# A helical minibinder against FosA

Our target is the glutathione transferase FosA: MTIKLNHTIVRSRDQREAATFLAEMFDLPAPKPFGPFLDVELGNEVTLAFLDAAADDISAQHYAFLVSDAEFDAIFARIQTRGLDFWADPGRTQKRRINRHDGGRGVYFQDPSGHLLEIITQPYGSE

Our starting binder has 83 residues: SLEAALRAGASLERIISLFYSLFKEVYREIKEAGSEEEKREAKEDDAELMRLWEAYKKGREEGDEAIMEELRKEVREWERRRQ

Predicted complex (target, then binder):
């Protein structure tokens, strides 16, 4: 397969806060400036380019990340240590729960701009 | 082109995408610059492109057509200079 996502732009109310939050939660290298963007590179070479935007120009988006079991443990521990809300479902009805869909684990939490982040240890539909 | 998109009243998403693409081009020029002249030109392009972005934000946020018209002229010149 030769089609790969290379980058996407994430609008944020405060790009330093948002980019730093993601980099720290995922234990990734510090964000890098790129013009008016702050870039966070994921382990699969995909870039999230954080951009400051007015609140009215930000629509909450959903981003799902495939992580290892060890990474899930570390990220989930940081979610809890920071006192962040988290849910097992995208509708945010199963508060303070994780799910075990597709033989793995999954959990939702929000970034500082209200985007819905998700980490999963197994791709959906893999079982 | 960025000028054409600005004149057409393109959406914020389209303008952001065009600026992103232009910053990628300028960044590549900075990385690939060999001579001191090429390095200076690439850095000047980066600084000017950043100014154009800030003008777009201001003109859009304030609804200021004079800022937008000046921006369209400056973008045309920036694009012409780069050929």
């Amino acid at each position: 397969m030769t089609i790969k996502l290379n980058h996407t732009i994430v609008r944020s109310r405060d790009q330093r806060e948002a980019a730093t939050f993601l980099a720290e939660m995922f234990d990734l290298p510090a964000p890098k400036p790129f013009g008016p963007f702050l870039d966070v590179e994921l382990g699969n070479e995909v870039t999230l380019a954080f951009l400051d935007a007015a609140a009215d120009d930000i629509s909450a988006q959903h981003y799902a990340f495939l992580v290892s079991d060890a990474e899930f443990d570390a990220i989930f521990a940081r979610i809890q240590t920071r006192g962040l809300d988290f849910w097992a479902d995208p509708g945010r009805t199963q508060k303070r729960r994780i799910n075990r869909h597709d033989g793995g684990r999954g959990v939702y939490f929000q970034d500082p701009s209200g985007h819905l982040l998700e980490i999963i240890t197994q791709p959906y539909g893999s079982e | 082109s960025l000028e054409a998109a600005l004149r057409a009243g393109a959406s914020l998403e389209r303008i952001i995408s065009l600026f992103y693409s232009l910053f990628k081009e300028v960044y590549r020029e900075i990385k690939e610059a060999g001579s001191e002249e090429e390095k200076r030109e690439a850095k000047e392009d980066d600084a000017e492109l950043m100014r154009l972005w800030e003008a777009y934000k201001k003109g859009r946020e304030e609804g200021d057509e004079a800022i937008m018209e000046e921006l369209r002229k400056e973008v045309r010149e920036w694009e012409r200079r780069r050929q």

The site is a largely hydrophobic stretch of strands, carrying target His7, Ile9, Arg11, Phe34, Phe37, Ala49 and Leu51. Beside it lie a loop with Gly35 and Pro36, and another running from Ala53 to Asp57. The binder meets this surface with helices 2 and 3.

Every structure and outcome here is a computational model's view of the interface, and none is a laboratory measurement. Each step makes substitutions in the template, our best design so far, and is judged against it.

## The strands and their edges

We begin with p.Lys24Arg and p.Arg60Tyr, which together neither help nor hurt predicted binding. On binder helix 2, arginine lies against target Phe34 as lysine does. On helix 3, the salt bridge to target Asp57 gives way to a hydrogen bond and packing from tyrosine. This looks like an even exchange, and the template stays.

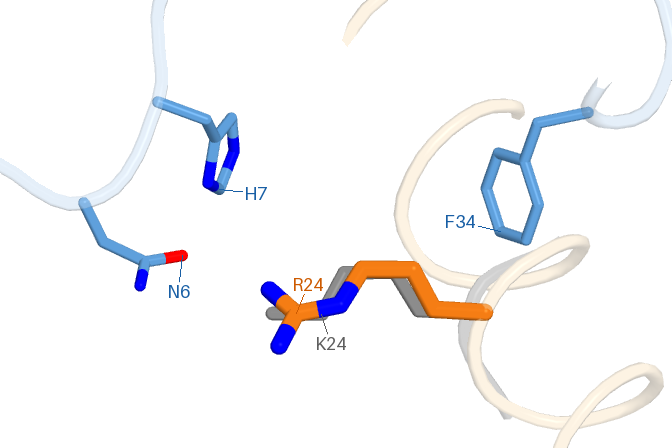
The p.Lys24Arg substitution near target Asn6, His7 and Phe34, with the old side chain gray, the new one orange and target residues blue. Here and below, any dashes link polar atoms that lie close in one sampled model; only those that persist from model to model count as bonds in the text.

After p.Tyr20Val, modelled binding deteriorates sharply. Binder Tyr20, on helix 2, spans target His7, Ile9, Phe34, Phe37 and Ala49, whereas valine reaches only Phe37. The binder's Ile16 and Phe23 also lose some packing, and new contacts from helix 3 do not compensate. Valine seems too short to fill this space, so we keep tyrosine.

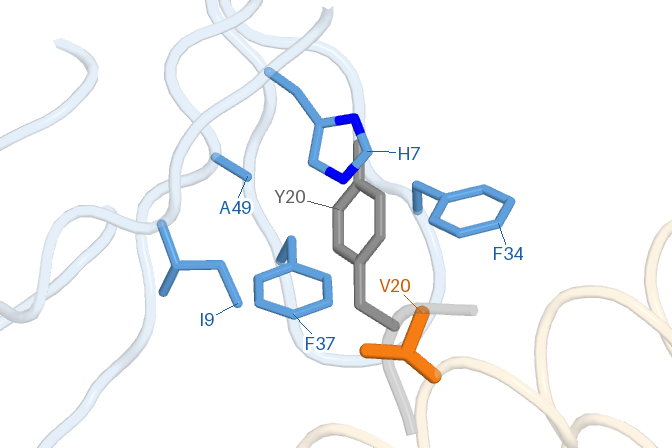
Target His7, Ile9, Phe34, Phe37 and Ala49 around p.Tyr20Val.

The variant with p.Ile16Leu and p.Phe23Ile is expected to bind far less strongly. In the template's helix 2, Ile16 touches target Ile9, Phe37 and Leu51, while Phe23 covers Phe34, Gly35 and Pro36. The variant cannot be placed reliably on the target. Both replacements are hydrophobic, so shape may matter, but we cannot apportion the blame.

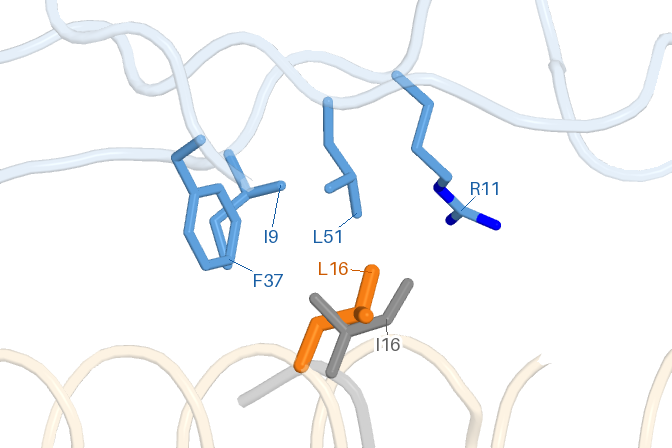
The p.Ile16Leu substitution beside target Ile9, Arg11, Phe37 and Leu51.

Next come p.Tyr20Ile and p.Trp53Met, which hurt predicted binding badly. Binder Trp53, on helix 3, normally rests on target Pro36 and Leu51. With a large ring removed from each helix, no dependable binding arrangement emerges, perhaps because too much packing surface is gone.

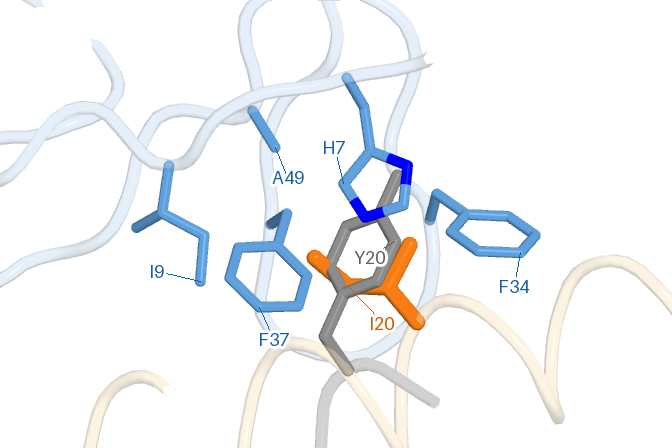
A view of p.Tyr20Ile with target His7, Ile9, Phe34 and Phe37.

With p.Tyr20Phe and p.Phe23Tyr, computed binding again falls steeply. Both rings survive, and in effect a hydroxyl moves from binder position 20 to 23. Yet the placement of the binder becomes uncertain, leaving no contacts to tell us which substitution matters.

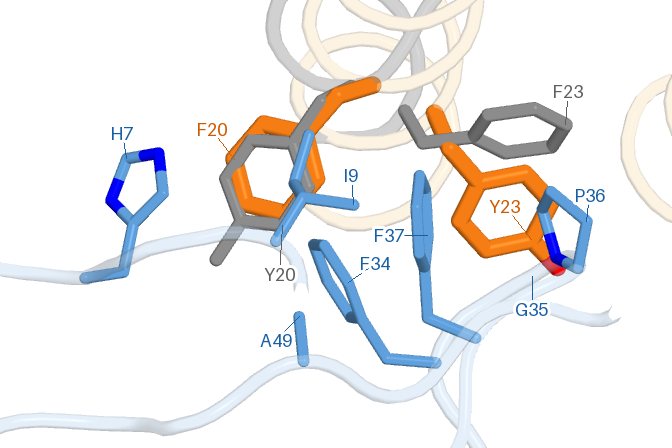
The p.Tyr20Phe and p.Phe23Tyr pair with target His7, Ile9 and Phe34 through Phe37.

Combining p.Leu12Arg with p.Tyr20Ile gives a variant predicted to bind much more weakly. Binder Leu12, on helix 2, lies against target Arg11 and Asp57, and the variant has no convincing docked position. A new arginine could repel Arg11, although losing Tyr20 may be enough. Our template is still the starting design.

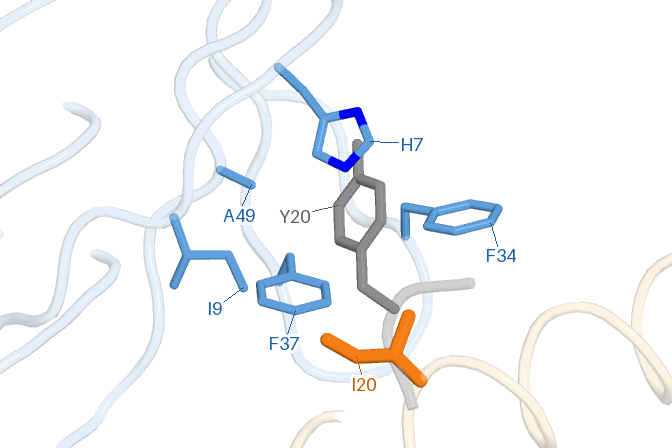
Target His7, Ile9, Phe34, Phe37 and Ala49 near p.Tyr20Ile.

## The acidic loop and the neighboring patch

Now we test p.Lys57Tyr, which helps predicted binding. Binder Lys57, on helix 3, has no lasting contact with the target. Tyrosine packs against target Ala53 and hydrogen bonds to both the Ala54 backbone and Asp57. A rigid ring with a polar tip appears well suited to this loop, and the variant becomes our template.

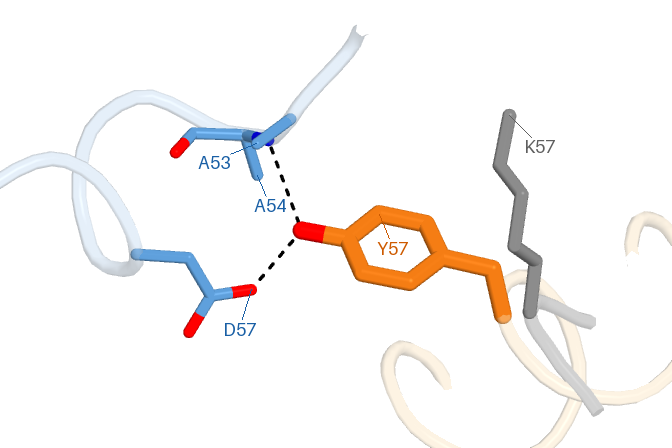
The p.Lys57Tyr substitution facing target Ala53, Ala54 and Asp57.

Modelled binding deteriorates after p.Tyr57Phe. Removing just the hydroxyl costs the hydrogen bonds, and the ring no longer stays against the target loop. Binder Tyr20 gains a hydrogen bond to target Asp39, without making up the loss. We infer that the hydroxyl holds Tyr57 in place, and we retain it.

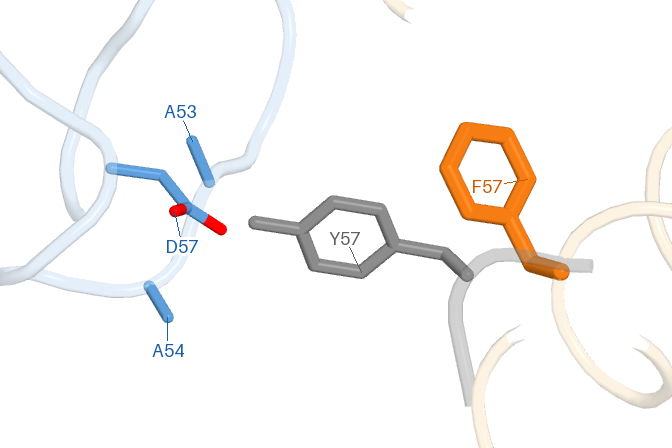
Target Ala53, Ala54 and Asp57 beside p.Tyr57Phe.

Back on helix 2, the p.Tyr20Glu variant is expected to bind less strongly. Glutamate still touches target His7 and Phe37, and both it and binder Lys24 form hydrogen bonds to His7. However, its position loses contact with target Ile9 and Phe34. Polar bonds seem a poor substitute for broad hydrophobic coverage here, so Tyr20 stays.

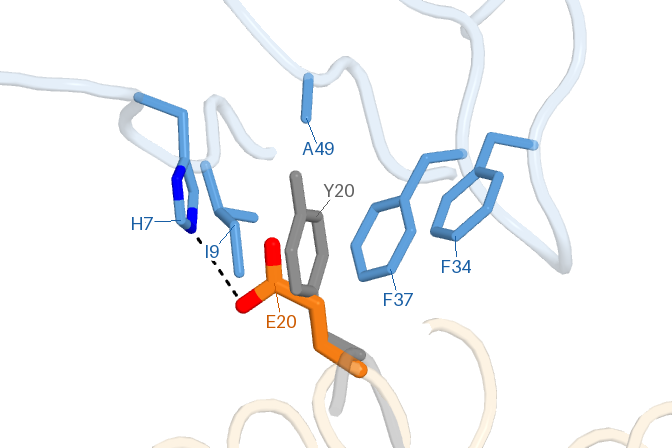
A view of p.Tyr20Glu among target His7, Ile9, Phe34 and Phe37.

On helix 3 we evaluate p.Asp46Phe with p.Glu61Arg, and the pair helps computed binding. Binder Asp46 makes no persistent contact, but phenylalanine reaches target Phe34 and Gly35. Binder Glu61 only grazes target Ala54, while arginine packs against it and forms salt bridges with Asp56 and Asp57. Added packing and complementary charge could each contribute, and both go into the template.

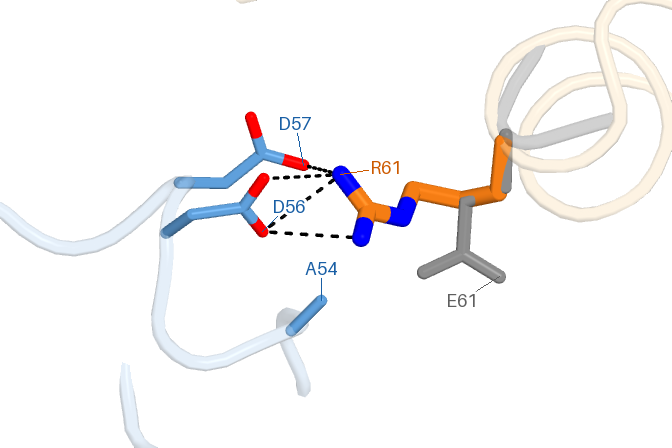
The p.Glu61Arg substitution opposite target Ala54, Asp56 and Asp57.

After p.Arg61Phe, predicted binding declines. Phenylalanine preserves the contact with target Ala54 but cannot pair with the aspartates. This suggests that positive charge is a real part of what binder Arg61 offers, and we keep it.

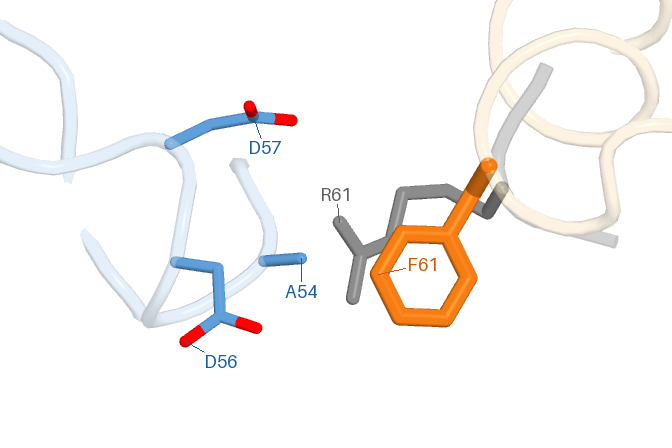
Target Ala54, Asp56 and Asp57 around p.Arg61Phe.

The variant carrying p.Tyr57Lys and p.Gly63Asn probably binds less strongly, according to the model. Binder position 63, in a loop, has no stable target contact either way. Lysine gives up the contacts of Tyr57; meanwhile binder Arg61 loses target Ala54 and Asp56, and binder Phe46 loses target Phe34. Tyr57 may therefore steady the rest of its helix. The template is unchanged.

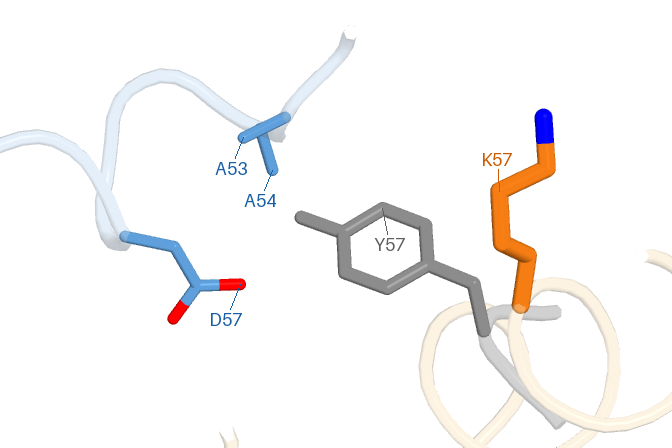
A view of p.Tyr57Lys with target Ala53, Ala54 and Asp57.

## Helix 2 and the target's phenylalanines

We turn to p.Tyr27Asp and p.Asp64Ser, which together help predicted binding. Aspartate on binder helix 2 touches target Phe34, as tyrosine does, and loop position 64 makes no sustained contact before or after. The contacts do not explain the gain, and neither substitution can claim it alone. We carry both forward.

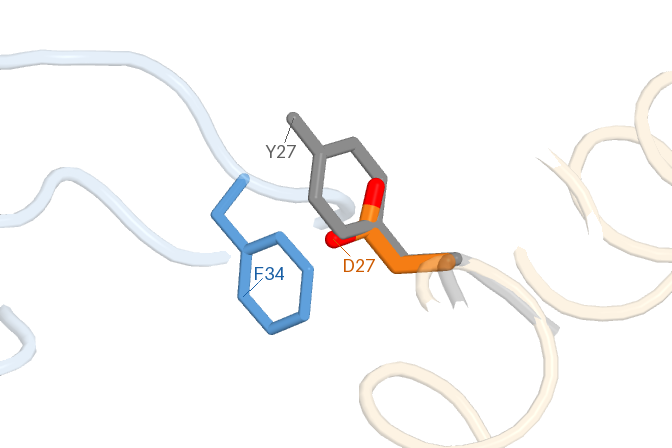
The p.Tyr27Asp substitution next to target Phe34.

Following p.Leu12Phe and p.Phe23His, modelled binding worsens. Binder Phe12 keeps leucine's partners, target Arg11 and Asp57. Binder His23 retains target Phe34 and Pro36 but loses Gly35, while binder Tyr20 picks up target Ala49. Histidine may be too polar for this surface, though the added bulk at 12 could also matter. We adopt neither.

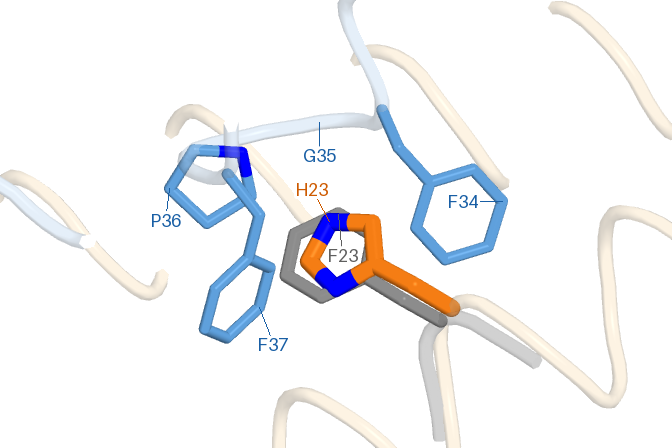
Target Phe34, Gly35, Pro36 and Phe37 beside p.Phe23His.

The variant with p.Ile16Leu alone is expected to bind less strongly. Leucine still meets target Ile9 and Leu51, but misses Phe37. These side chains are isomers, so the position of the branch seems to decide the fit. Binder Ile16 stays.

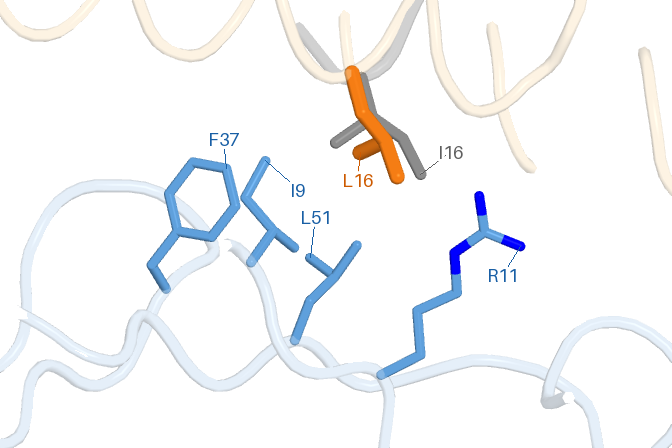
A view of p.Ile16Leu among target Ile9, Arg11, Phe37 and Leu51.

Together, p.Phe23Met and p.Met50Phe leave predicted binding about where it is. Binder Met23 keeps target Phe34 and Pro36, exchanging Gly35 for Phe37. On helix 3, Phe50 covers target Gly35 and Pro36 just as methionine does, and binder Tyr20 again gains target Ala49. The patch apparently accepts its ring from either helix. With no clear advantage, we keep the template.

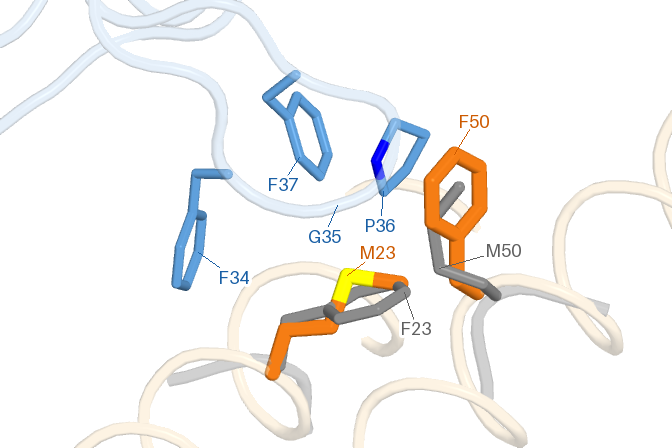
The p.Phe23Met and p.Met50Phe pair over target Phe34, Gly35, Pro36 and Phe37.

## Across the two helices

With p.Lys24Ala and p.Tyr57Leu, computed binding deteriorates. Alanine only brushes target Phe34, where lysine packs, and leucine fails to engage the acidic loop. As with lysine at 57, binder Phe46 and Arg61 also lose contacts. That recurrence points toward the missing tyrosine, although Ala24 may contribute. Neither substitution is kept.

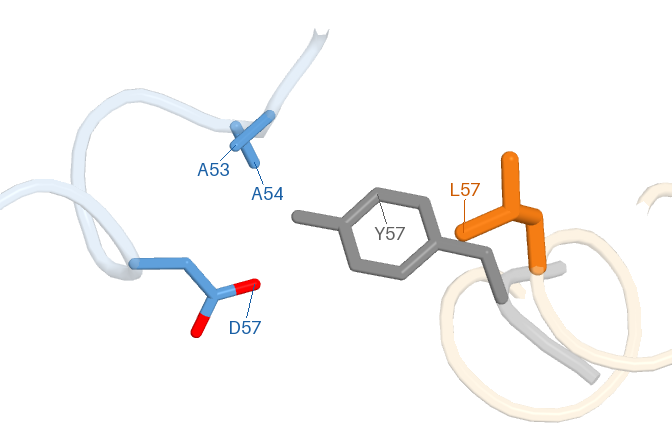
Target Ala53, Ala54 and Asp57 near p.Tyr57Leu.

The variant with p.Phe46Trp and p.Arg61Pro is predicted to bind far less strongly. Tryptophan keeps phenylalanine's contacts with target Phe34 and Gly35, but proline loses all those of arginine. Binder Tyr57 shifts from target Ala53 and Ala54 toward Leu51 and Asp52, and binder Leu12 parts from target Asp57. Proline may distort helix 3 as well as removing a charge, though its effect is not isolated. The template stands.

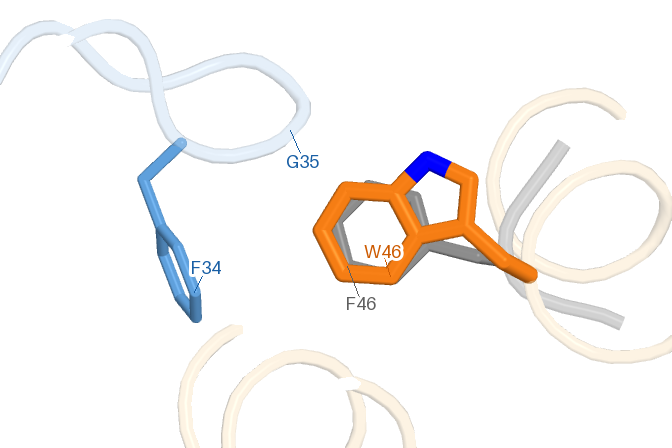
The p.Phe46Trp substitution against target Phe34 and Gly35.

We evaluate p.Tyr20Met with p.Arg60Ala, and these hurt modelled binding. Methionine keeps target Ile9, Phe34 and Phe37 but loses His7, while alanine gives up the salt bridge to target Asp57. Either loss could account for the decline, and we take neither substitution.

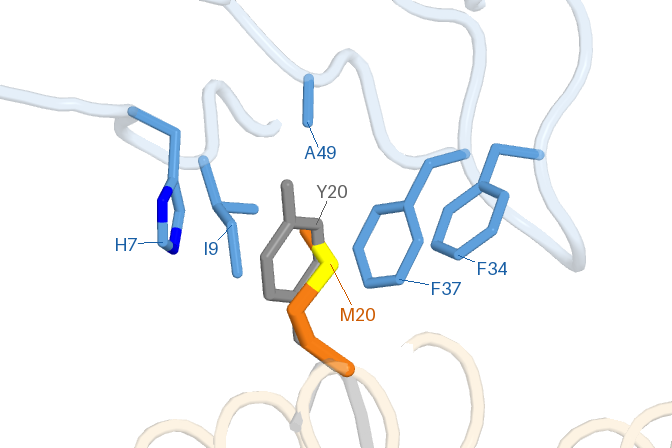
Target His7, Ile9, Phe34, Phe37 and Ala49 surrounding p.Tyr20Met.

## The whole interface

Our best design carries p.Tyr27Asp, p.Asp46Phe, p.Lys57Tyr, p.Glu61Arg and p.Asp64Ser. Its predicted binding is far better than that of the start, and its interface is modelled with confidence.

Here is its sequence: SLEAALRAGASLERIISLFYSLFKEVDREIKEAGSEEEKREAKEDFAELMRLWEAYYKGRREGSEAIMEELRKEVREWERRRQ

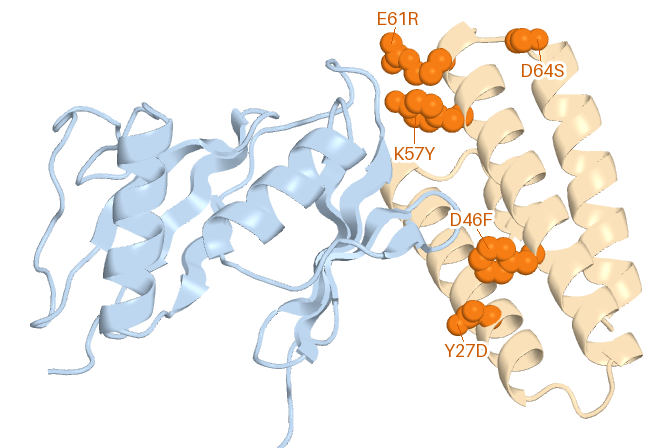
The final complex, with the target pale blue, the binder pale orange and side chains that differ from the start as orange spheres.

So what does FosA want? Over the hydrophobic strands, the predictions favor binder Tyr20 for its broad coverage and Ile16 for its shape. Around target Phe34, Gly35 and Pro36, they favor large nonpolar side chains at binder positions 23, 46, 50 and 53, with some freedom to swap phenylalanine and methionine between 23 and 50. Binder Leu12 and Glu13 meet target Arg11, the latter through a salt bridge, though neither is tested alone.

At the acidic loop, the predictions favor binder Tyr57 with its hydroxyl, and positive charge at 61, alongside the salt bridge from Arg60. They argue against shrinking or charging position 20, putting leucine at 16, replacing Tyr57 with a side chain that cannot make its hydrogen bonds, and putting phenylalanine or, most likely, proline in place of Arg61.